Scientist: The target is the putative ribosomal protein YlxQ from Clostridiaceae: MVDKFLQFMGLIKRAGKLLEGYNKCEEAIRRNRVHFVIMSQDVSKNTWEKFLNYNDKYKVPVVKTIYTGEEIGNAIGSSEIKVVGVTDKNMGKALMNLLKKNEKL

The starting nanobody, numbered sequentially along its chain, is: QLQLVESGGGLVQAGGSLRLSCTASGSLSVAGWFRQGPGKEREFVAVIDASDGNTYYVDSVKGRFTISRDNAKNTLYLQMNSLKSEDTAVYYCAATAPGSSSNKVYWGKGTRVTVSS

Predicted complex (target, then binder):
Amino acid sequence: MVDKFLQFMGLIKRAGKLLEGYNKCEEAIRRNRVHFVIMSQDVSKNTWEKFLNYNDKYKVPVVKTIYTGEEIGNAIGSSEIKVVGVTDKNMGKALMNLLKKNEKL
Amino acid sequence: QLQLVESGGGLVQAGGSLRLSCTASGSLSVAGWFRQGPGKEREFVAVIDASDGNTYYVDSVKGRFTISRDNAKNTLYLQMNSLKSEDTAVYYCAATAPGSSSNKVYWGKGTRVTVSS
């Protein structure tokens, strides 16, 4: 199976539209610079709950995926990363659609 | 190893049209066009999922630009209509190859589009 979600995430990073890690995503959410937050399957409960609060407060879509932090990190040429943010509205929408396709399979 | 070569750039008057091509040395999975205007950061233009043809565009080009592909020729296209001066940029093809989660994104060297008033 071709993992197009992870491949597109790599493309988003190369386009300069991917924020990597908890602190960068949190800072950018507060400044309305984030259009989609993706979290790994193995993100901690505390981190997950905090970003759910940000979803409520800032209306930023937040999704926990089936991918581990290691898988996400590998997809973008990095070490393990459990929180990433997309700063381009259209790329975020496209990535979300790819996630929905993978969940149906 | 995927190699990407863009062509079709040039000088065009506002309101005119150009068609960009990107020829790949192998099959494409997720592919798209990006552009970089003078003094600006590289920005997303359009992307296509080569397997099912679903497309996504930046708002500023919707209705004017069309991304498409020819899988038999490993070629990606960008039809650009109703061109405006703000479309002036170097246009880059970018793509991933099927199979591996290697996360490798390949880029072409770019083709210059200049839209004159």

Colleague: All the structures and binding outcomes here are computed predictions, not laboratory measurements.

Scientist: What happens when the binder changes serine 51 to aspartate and proline 98 to serine?

Colleague: The pair is predicted to be harmless but no real help, so the starting design remains the current lead. In the binder's CDR2 loop, Ser51 only grazes the target's Lys4, whereas the negatively charged Asp51 forms a salt bridge with it. In CDR3, Ser98 loses proline's faint contact with target Val2. Elsewhere, binder Ser29 gains a backbone hydrogen bond to target Lys4 and binder Asn103 meets target Gln7, without any net benefit.

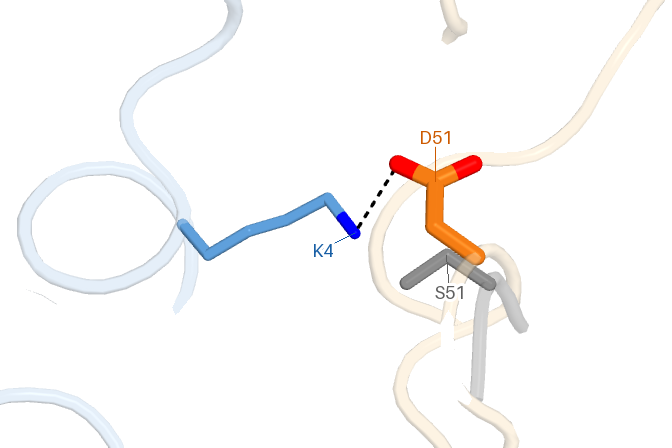
Serine 51 to aspartate beside target Lys4, with the old side chain in gray, the new one in orange and the target in blue. Only one of the repeated predictions is pictured each time, with dashes for its possible hydrogen bonds; a bond that most other predictions lack is treated as absent in the text.

Scientist: What about alanine 94 to leucine with glycine 99 to isoleucine?

Colleague: That design is inferior by the score. Both positions are in CDR3, where Ala94 lightly touches target Leu11 and Gly99 brushes target Val2. With the substitutions, the binder has no reliable placement. Added bulk may crowd the interface, though this design cannot tell us at which position.

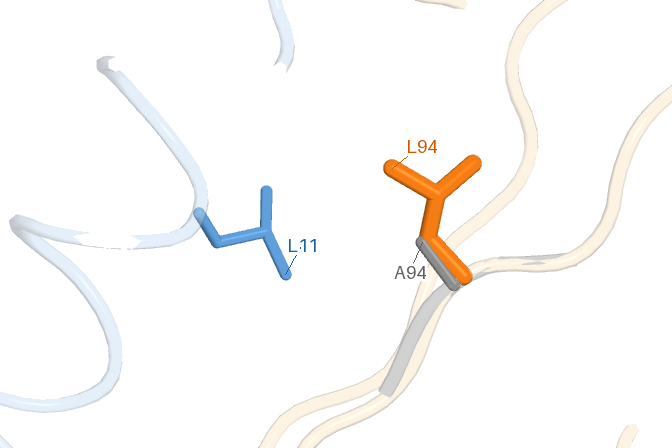
Alanine 94 to leucine near target Leu11.

Scientist: And valine 30 to leucine with asparagine 54 to serine?

Colleague: This is expected to be a stronger binder, and it becomes the current lead. In CDR1, Val30 rests against target Lys4, while the longer Leu30 also reaches target Phe8, a good hydrophobic partner. In CDR2, Asn54 has no lasting contact, but Ser54 hydrogen bonds to target Lys101. Either substitution, or both, could account for the gain.

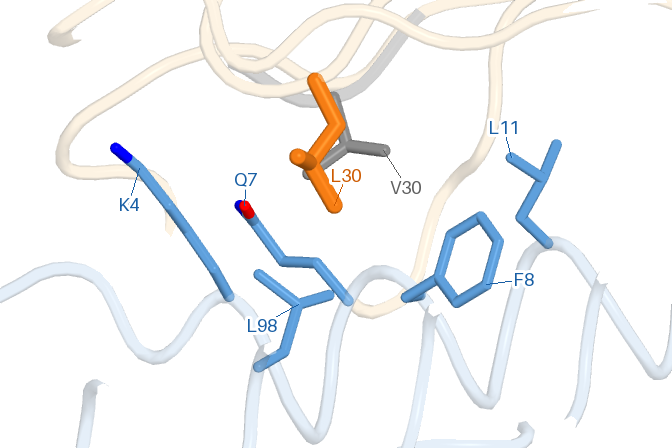
Valine 30 to leucine among target Lys4, Gln7, Phe8, Leu11 and Leu98.

Scientist: From there, how does leucine 30 to valine fare with serine 54 to alanine?

Colleague: It is less likely to bind, by the model. Valine shortens the side chain that reaches target Phe8, and alanine lacks the hydroxyl that bonds to target Lys101. The complex is too uncertain to inspect, but losing those contacts is a plausible cause. Leu30 and Ser54 stay.

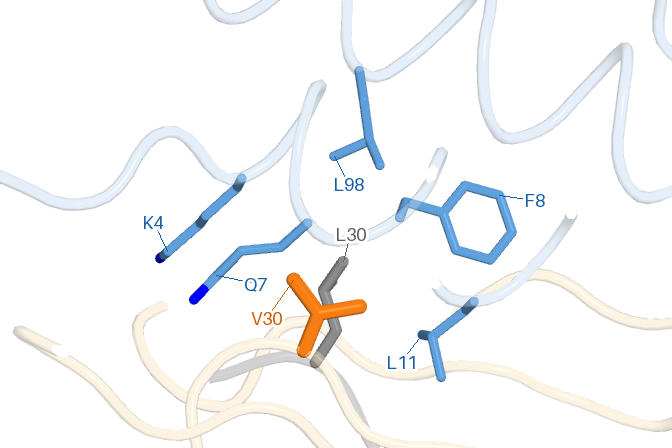
Leucine 30 to valine, with target Lys4, Gln7, Phe8, Leu11 and Leu98.

Scientist: What does valine 47 to proline do on its own?

Colleague: It is predicted to be very harmful. Val47 sits in the strand leading into CDR2 and leans on target Phe8; with proline, no convincing complex emerges. Proline restricts the backbone and lacks an amide hydrogen, so it may distort the strand as well as disturb that contact.

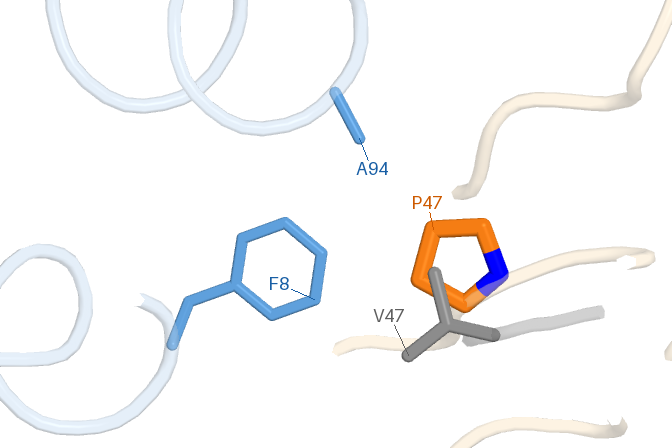
Valine 47 to proline near target Phe8 and Ala94.

Scientist: And proline 98 to asparagine?

Colleague: The design is about equal by the score, so the current lead stands. Asn98 gives up the marginal contact with target Val2. Elsewhere, binder Phe44 meets target Phe8, binder Tyr56 meets target Leu98, and binder Asp59 gains a backbone hydrogen bond to target Asn90. Those additions bring no clear advantage, and the proline seems dispensable.

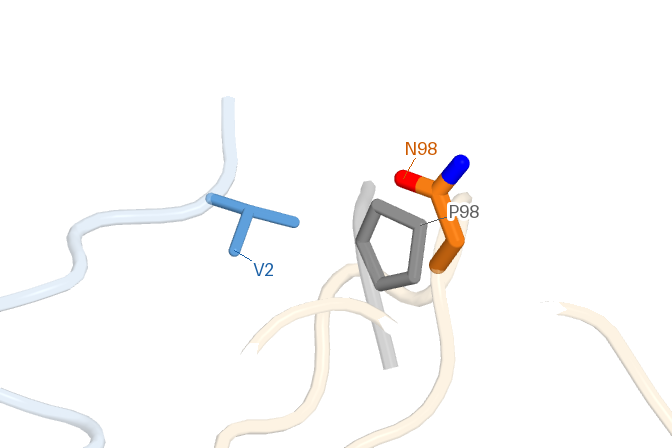
Proline 98 to asparagine beside target Val2.

Scientist: Suppose we combine leucine 30 to glutamine with aspartate 49 to lysine.

Colleague: A much weaker binder is expected. Asp49, in CDR2, lies against target Lys4 and forms salt bridges with both it and target Lys101. Lysine would put a positive charge between two others, while glutamine brings a polar amide toward target Phe8. Either could explain why the binder no longer has a dependable position.

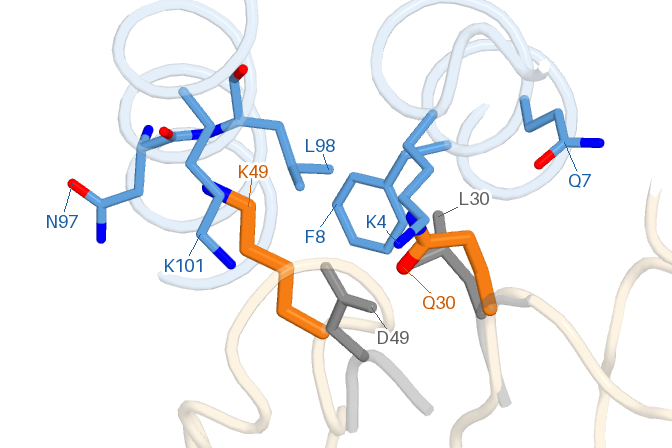
Leucine 30 to glutamine and aspartate 49 to lysine, overlaid on the earlier design's pose near target Lys4, Phe8 and Lys101.

Scientist: How about leucine 30 to tyrosine with tyrosine 56 to histidine?

Colleague: By the model, it is about as likely to bind, and neither substitution is kept. Tyr30 retains leucine's contacts with target Lys4 and Phe8 and adds Gln7 and Leu98. Just past CDR2, the smaller His56 keeps target Ala94 but loses Asn97. A gain may offset a loss, or both changes may matter little.

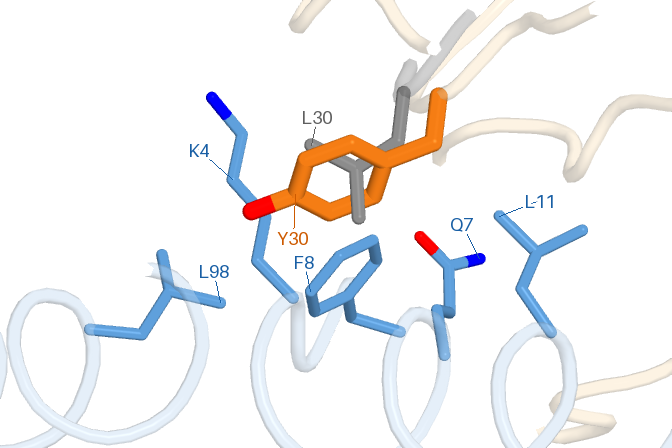
Leucine 30 to tyrosine among target Lys4, Gln7, Phe8, Leu11 and Leu98.

Scientist: What comes of serine 54 to glutamate with tyrosine 56 to asparagine?

Colleague: Together they are predicted to be harmless, without displacing the current lead. Glu54 replaces the hydrogen bond to target Lys101 with a salt bridge. Asn56 still touches target Ala94, and hydrogen bonds to target Asn97 where tyrosine lies against it. Both positions keep their partners through different chemistry, which may explain the even result.

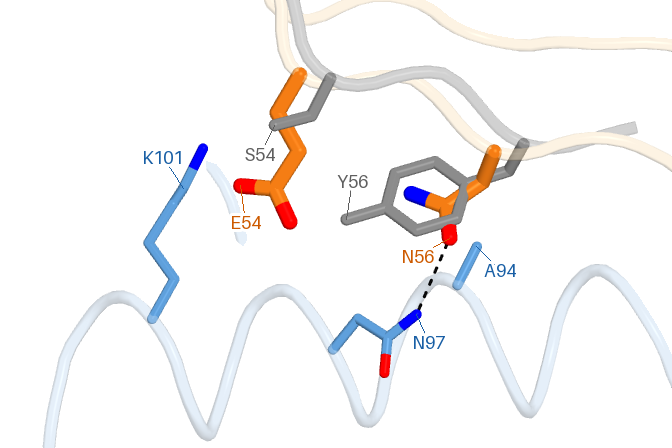
Tyrosine 56 to asparagine and serine 54 to glutamate, with target Ala94, Asn97 and Lys101.

Scientist: And leucine 30 to glycine alone?

Colleague: That is far inferior by the score. Glycine has no side chain to cover target Lys4 and Phe8, and the binder's placement becomes uncertain. This single substitution shows that position 30 matters, probably through its packing, although glycine could also loosen CDR1.

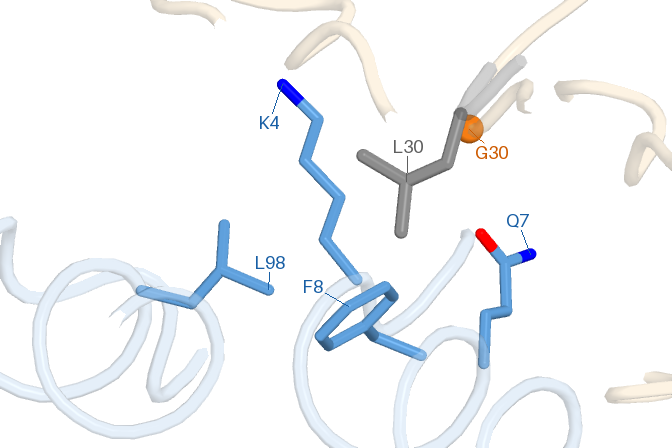
Leucine 30 to glycine near target Lys4, Gln7, Phe8 and Leu98.

Scientist: What is the effect of aspartate 52 to glutamine with threonine 96 to serine?

Colleague: Binding becomes much less likely, by the model. Asp52 in CDR2 forms a salt bridge with target Lys101, and Thr96 in CDR3 both presses against and hydrogen bonds to target Gln7. Glutamine removes the charge, while serine keeps the hydroxyl but drops a methyl group. No trustworthy structure results, and the two effects cannot be separated.

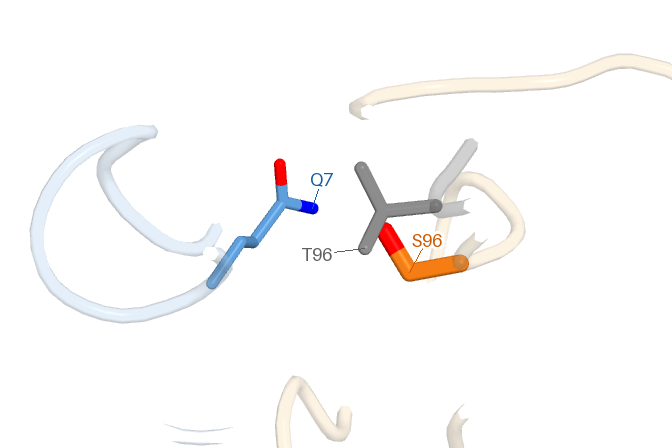
Threonine 96 to serine beside target Gln7.

Scientist: How does aspartate 49 to leucine do?

Colleague: The substitution is predicted to be severely harmful. Leucine has a similar branched shape but cannot form aspartate's salt bridges with target Lys4 and Lys101, and the binder finds no well-defined position. That suggests filling this space is not enough without the negative charge.

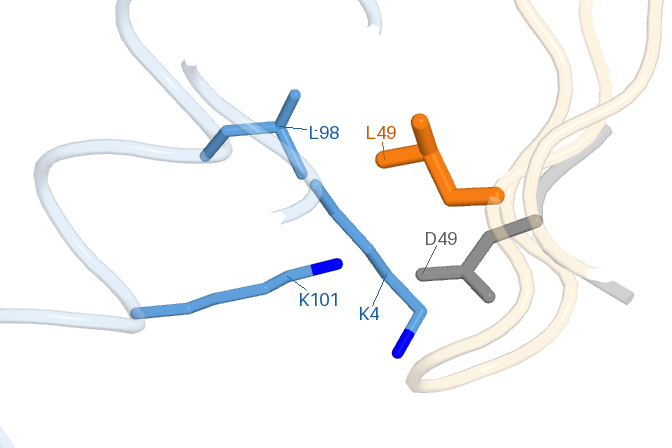
Aspartate 49 to leucine, with target Lys4, Leu98 and Lys101.

Scientist: And serine 54 to valine with glycine 99 to isoleucine?

Colleague: Expected binding is about the same, so the current lead is unchanged. Val54 only skims target Lys101, losing serine's hydrogen bond, which therefore looks nonessential. Ile99 has as little contact with target Val2 as glycine does. Its tolerance here points to binder Leu94 as the likelier problem in the earlier pairing, although the surrounding sequence differs.

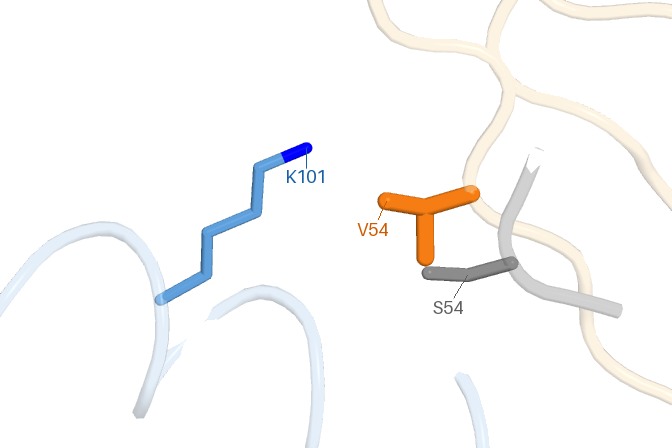
Serine 54 to valine beside target Lys101.

Scientist: What about valine 105 to serine?

Colleague: It is predicted to be very helpful, and this design becomes the current lead. Near the end of CDR3, Val105 rests on target Leu11 and Arg14. Ser105 keeps the Leu11 contact and makes a backbone hydrogen bond to Arg14, perhaps because a smaller side chain allows a closer approach.

The framework contacts shift too. Binder Phe44 gains target Phe8 and Ala94, and binder Tyr56 gains target Lys93. Binder Phe34 leaves target Leu11 and Ala15, and binder Val47 leaves target Phe8. The benefit may therefore come partly from a resettling of the whole face.

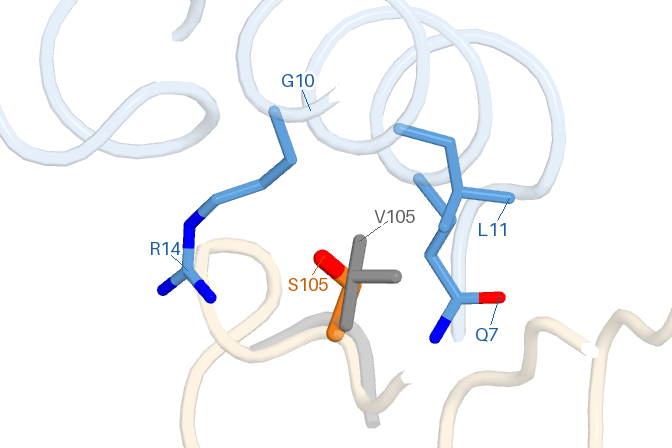
Valine 105 to serine among target Gln7, Gly10, Leu11 and Arg14.

Scientist: With that in place, what does leucine 30 to isoleucine do?

Colleague: It is expected to give a weaker binder. Leu30 now touches target Lys4, Gln7 and Phe8, and Ile30 loses Gln7. Binder Phe44 also loses target Phe8 and Ala94, although binder Phe34 regains target Ala15 and binder Ala97 adds a backbone hydrogen bond to target Gln7. Isoleucine is the same size but branches nearer the backbone, so shape seems to matter along with hydrophobicity.

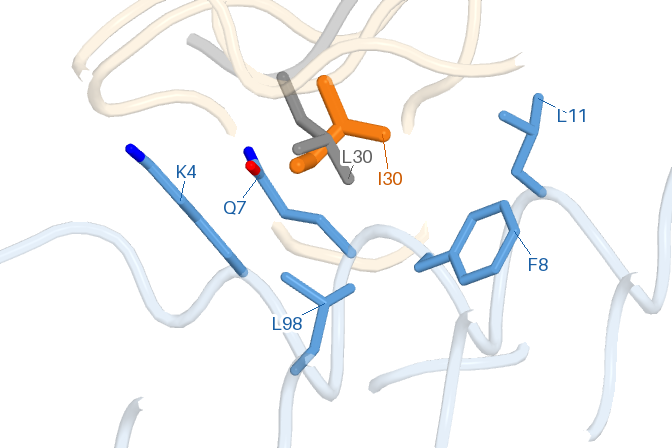
Leucine 30 to isoleucine, with target Lys4, Gln7, Phe8, Leu11 and Leu98.

Scientist: How does serine 51 to aspartate fare with alanine 97 to glycine?

Colleague: The design is superior by the score and takes over as the current lead. Asp51 turns a hydrogen bond with target Lys4 into a salt bridge, while Gly97 in CDR3, like alanine, hardly touches target Gln7. Binder Val47 regains target Phe8, and binder Asn103 loses target Ile76 and Gly77. The charge pairing is an appealing explanation, but the earlier design with Asp51 shows no gain. Glycine's flexibility or the substitutions adopted since may contribute.

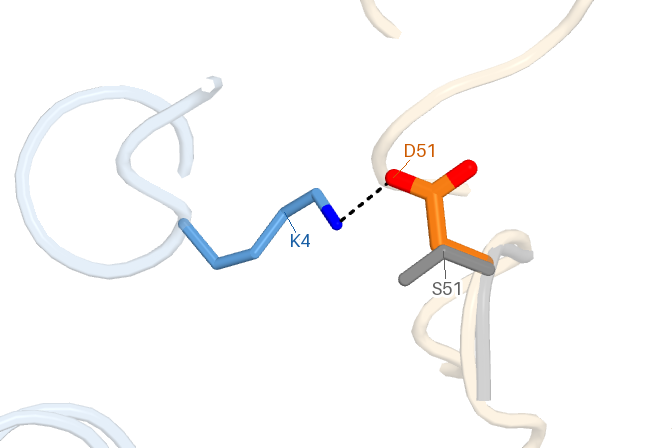
Serine 51 to aspartate next to target Lys4.

Scientist: And serine 29 to glutamate with alanine 95 to lysine?

Colleague: By the model, that design is far less likely to bind. Glu29 in CDR1 preserves serine's hydrogen bond to target Gln7, and Lys95 in CDR3 grazes target Leu11 just as alanine does. Binder Tyr56 trades target Lys93 for Leu98. These small contact changes do not explain so large a drop.

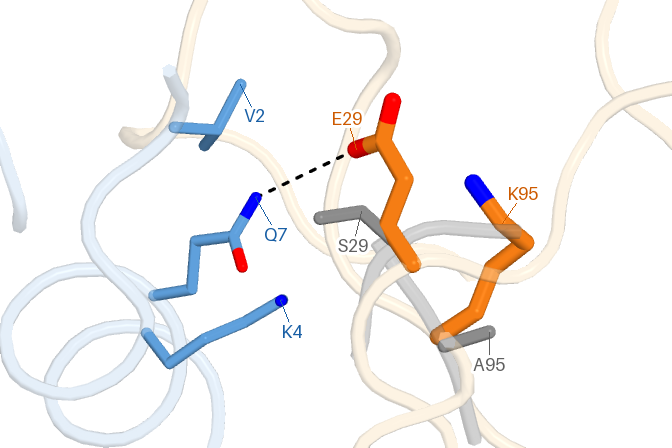
Serine 29 to glutamate and alanine 95 to lysine, with target Val2, Lys4 and Gln7.

Scientist: What happens with aspartate 49 to glutamate and tyrosine 56 to histidine?

Colleague: The combination is predicted to be strongly harmful. In the current lead, Asp49 bridges target Lys4 and Lys101, and Tyr56 lies across target Lys93, Ala94 and Asn97; the variant cannot be placed with confidence. Glutamate keeps the charge but may be too long. His56 is tolerated in an earlier design, which casts suspicion on Glu49 without isolating it.

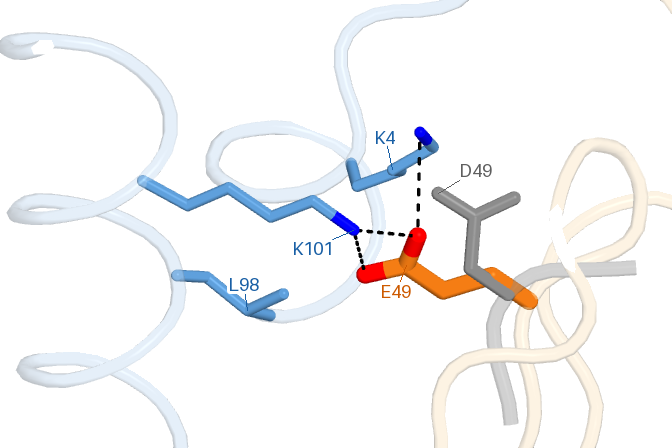
Aspartate 49 to glutamate near target Lys4, Leu98 and Lys101.

Scientist: And leucine 30 to aspartate?

Colleague: This is expected to be a far weaker binder. Leucine fits against target Lys4, Gln7 and Phe8, whereas aspartate yields no credible bound arrangement. Despite the nearby lysine, burying a short, charged side chain beside Phe8 is probably costly.

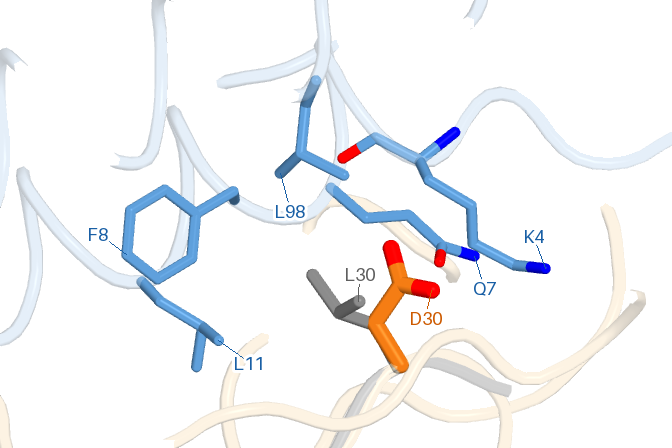
Leucine 30 to aspartate, overlaid on the earlier design's pose with target Lys4, Gln7, Phe8, Leu11 and Leu98.

Scientist: Which design comes out best overall?

Colleague: The one carrying valine 30 to leucine, serine 51 to aspartate, asparagine 54 to serine, alanine 97 to glycine and valine 105 to serine. It is far superior to the start by the score, and its interface is predicted with confidence: QLQLVESGGGLVQAGGSLRLSCTASGSLSLAGWFRQGPGKEREFVAVIDADDGSTYYVDSVKGRFTISRDNAKNTLYLQMNSLKSEDTAVYYCAATGPGSSSNKSYWGKGTRVTVSS

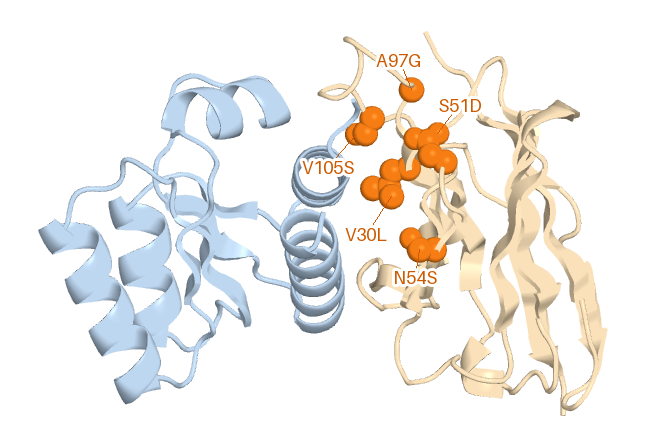
The whole final complex, with the target in pale blue, the binder in pale orange and the side chains that differ from the start as orange spheres.

Scientist: So what does this target want from a binder?

Colleague: The predictions favor hydrophobic packing on its helices, with acidic residues facing its lysines. Binder Leu30, Phe44 and Val47 gather around target Phe8, while binder Phe34 and Phe44 cover target Met91. Position 30 suits leucine, with tyrosine tolerated in one pairing. In CDR2, Asp49, Asp51 and Asp52 engage target Lys4 and Lys101, and every design that replaces Asp49 fares far worse. Binder Ser29 and Thr96 offer hydrogen bonds to target Gln7, and serine is much preferred to valine at binder position 105, beside target Leu11 and Arg14.

Binder positions 54 and 98 appear more permissive. The predictions argue against glycine, aspartate or isoleucine at 30 and proline at 47. On the less certain evidence of paired substitutions, they also favor keeping binder Ala94 and Ala95 small and leaving Ser29, Asp52 and Thr96 in place.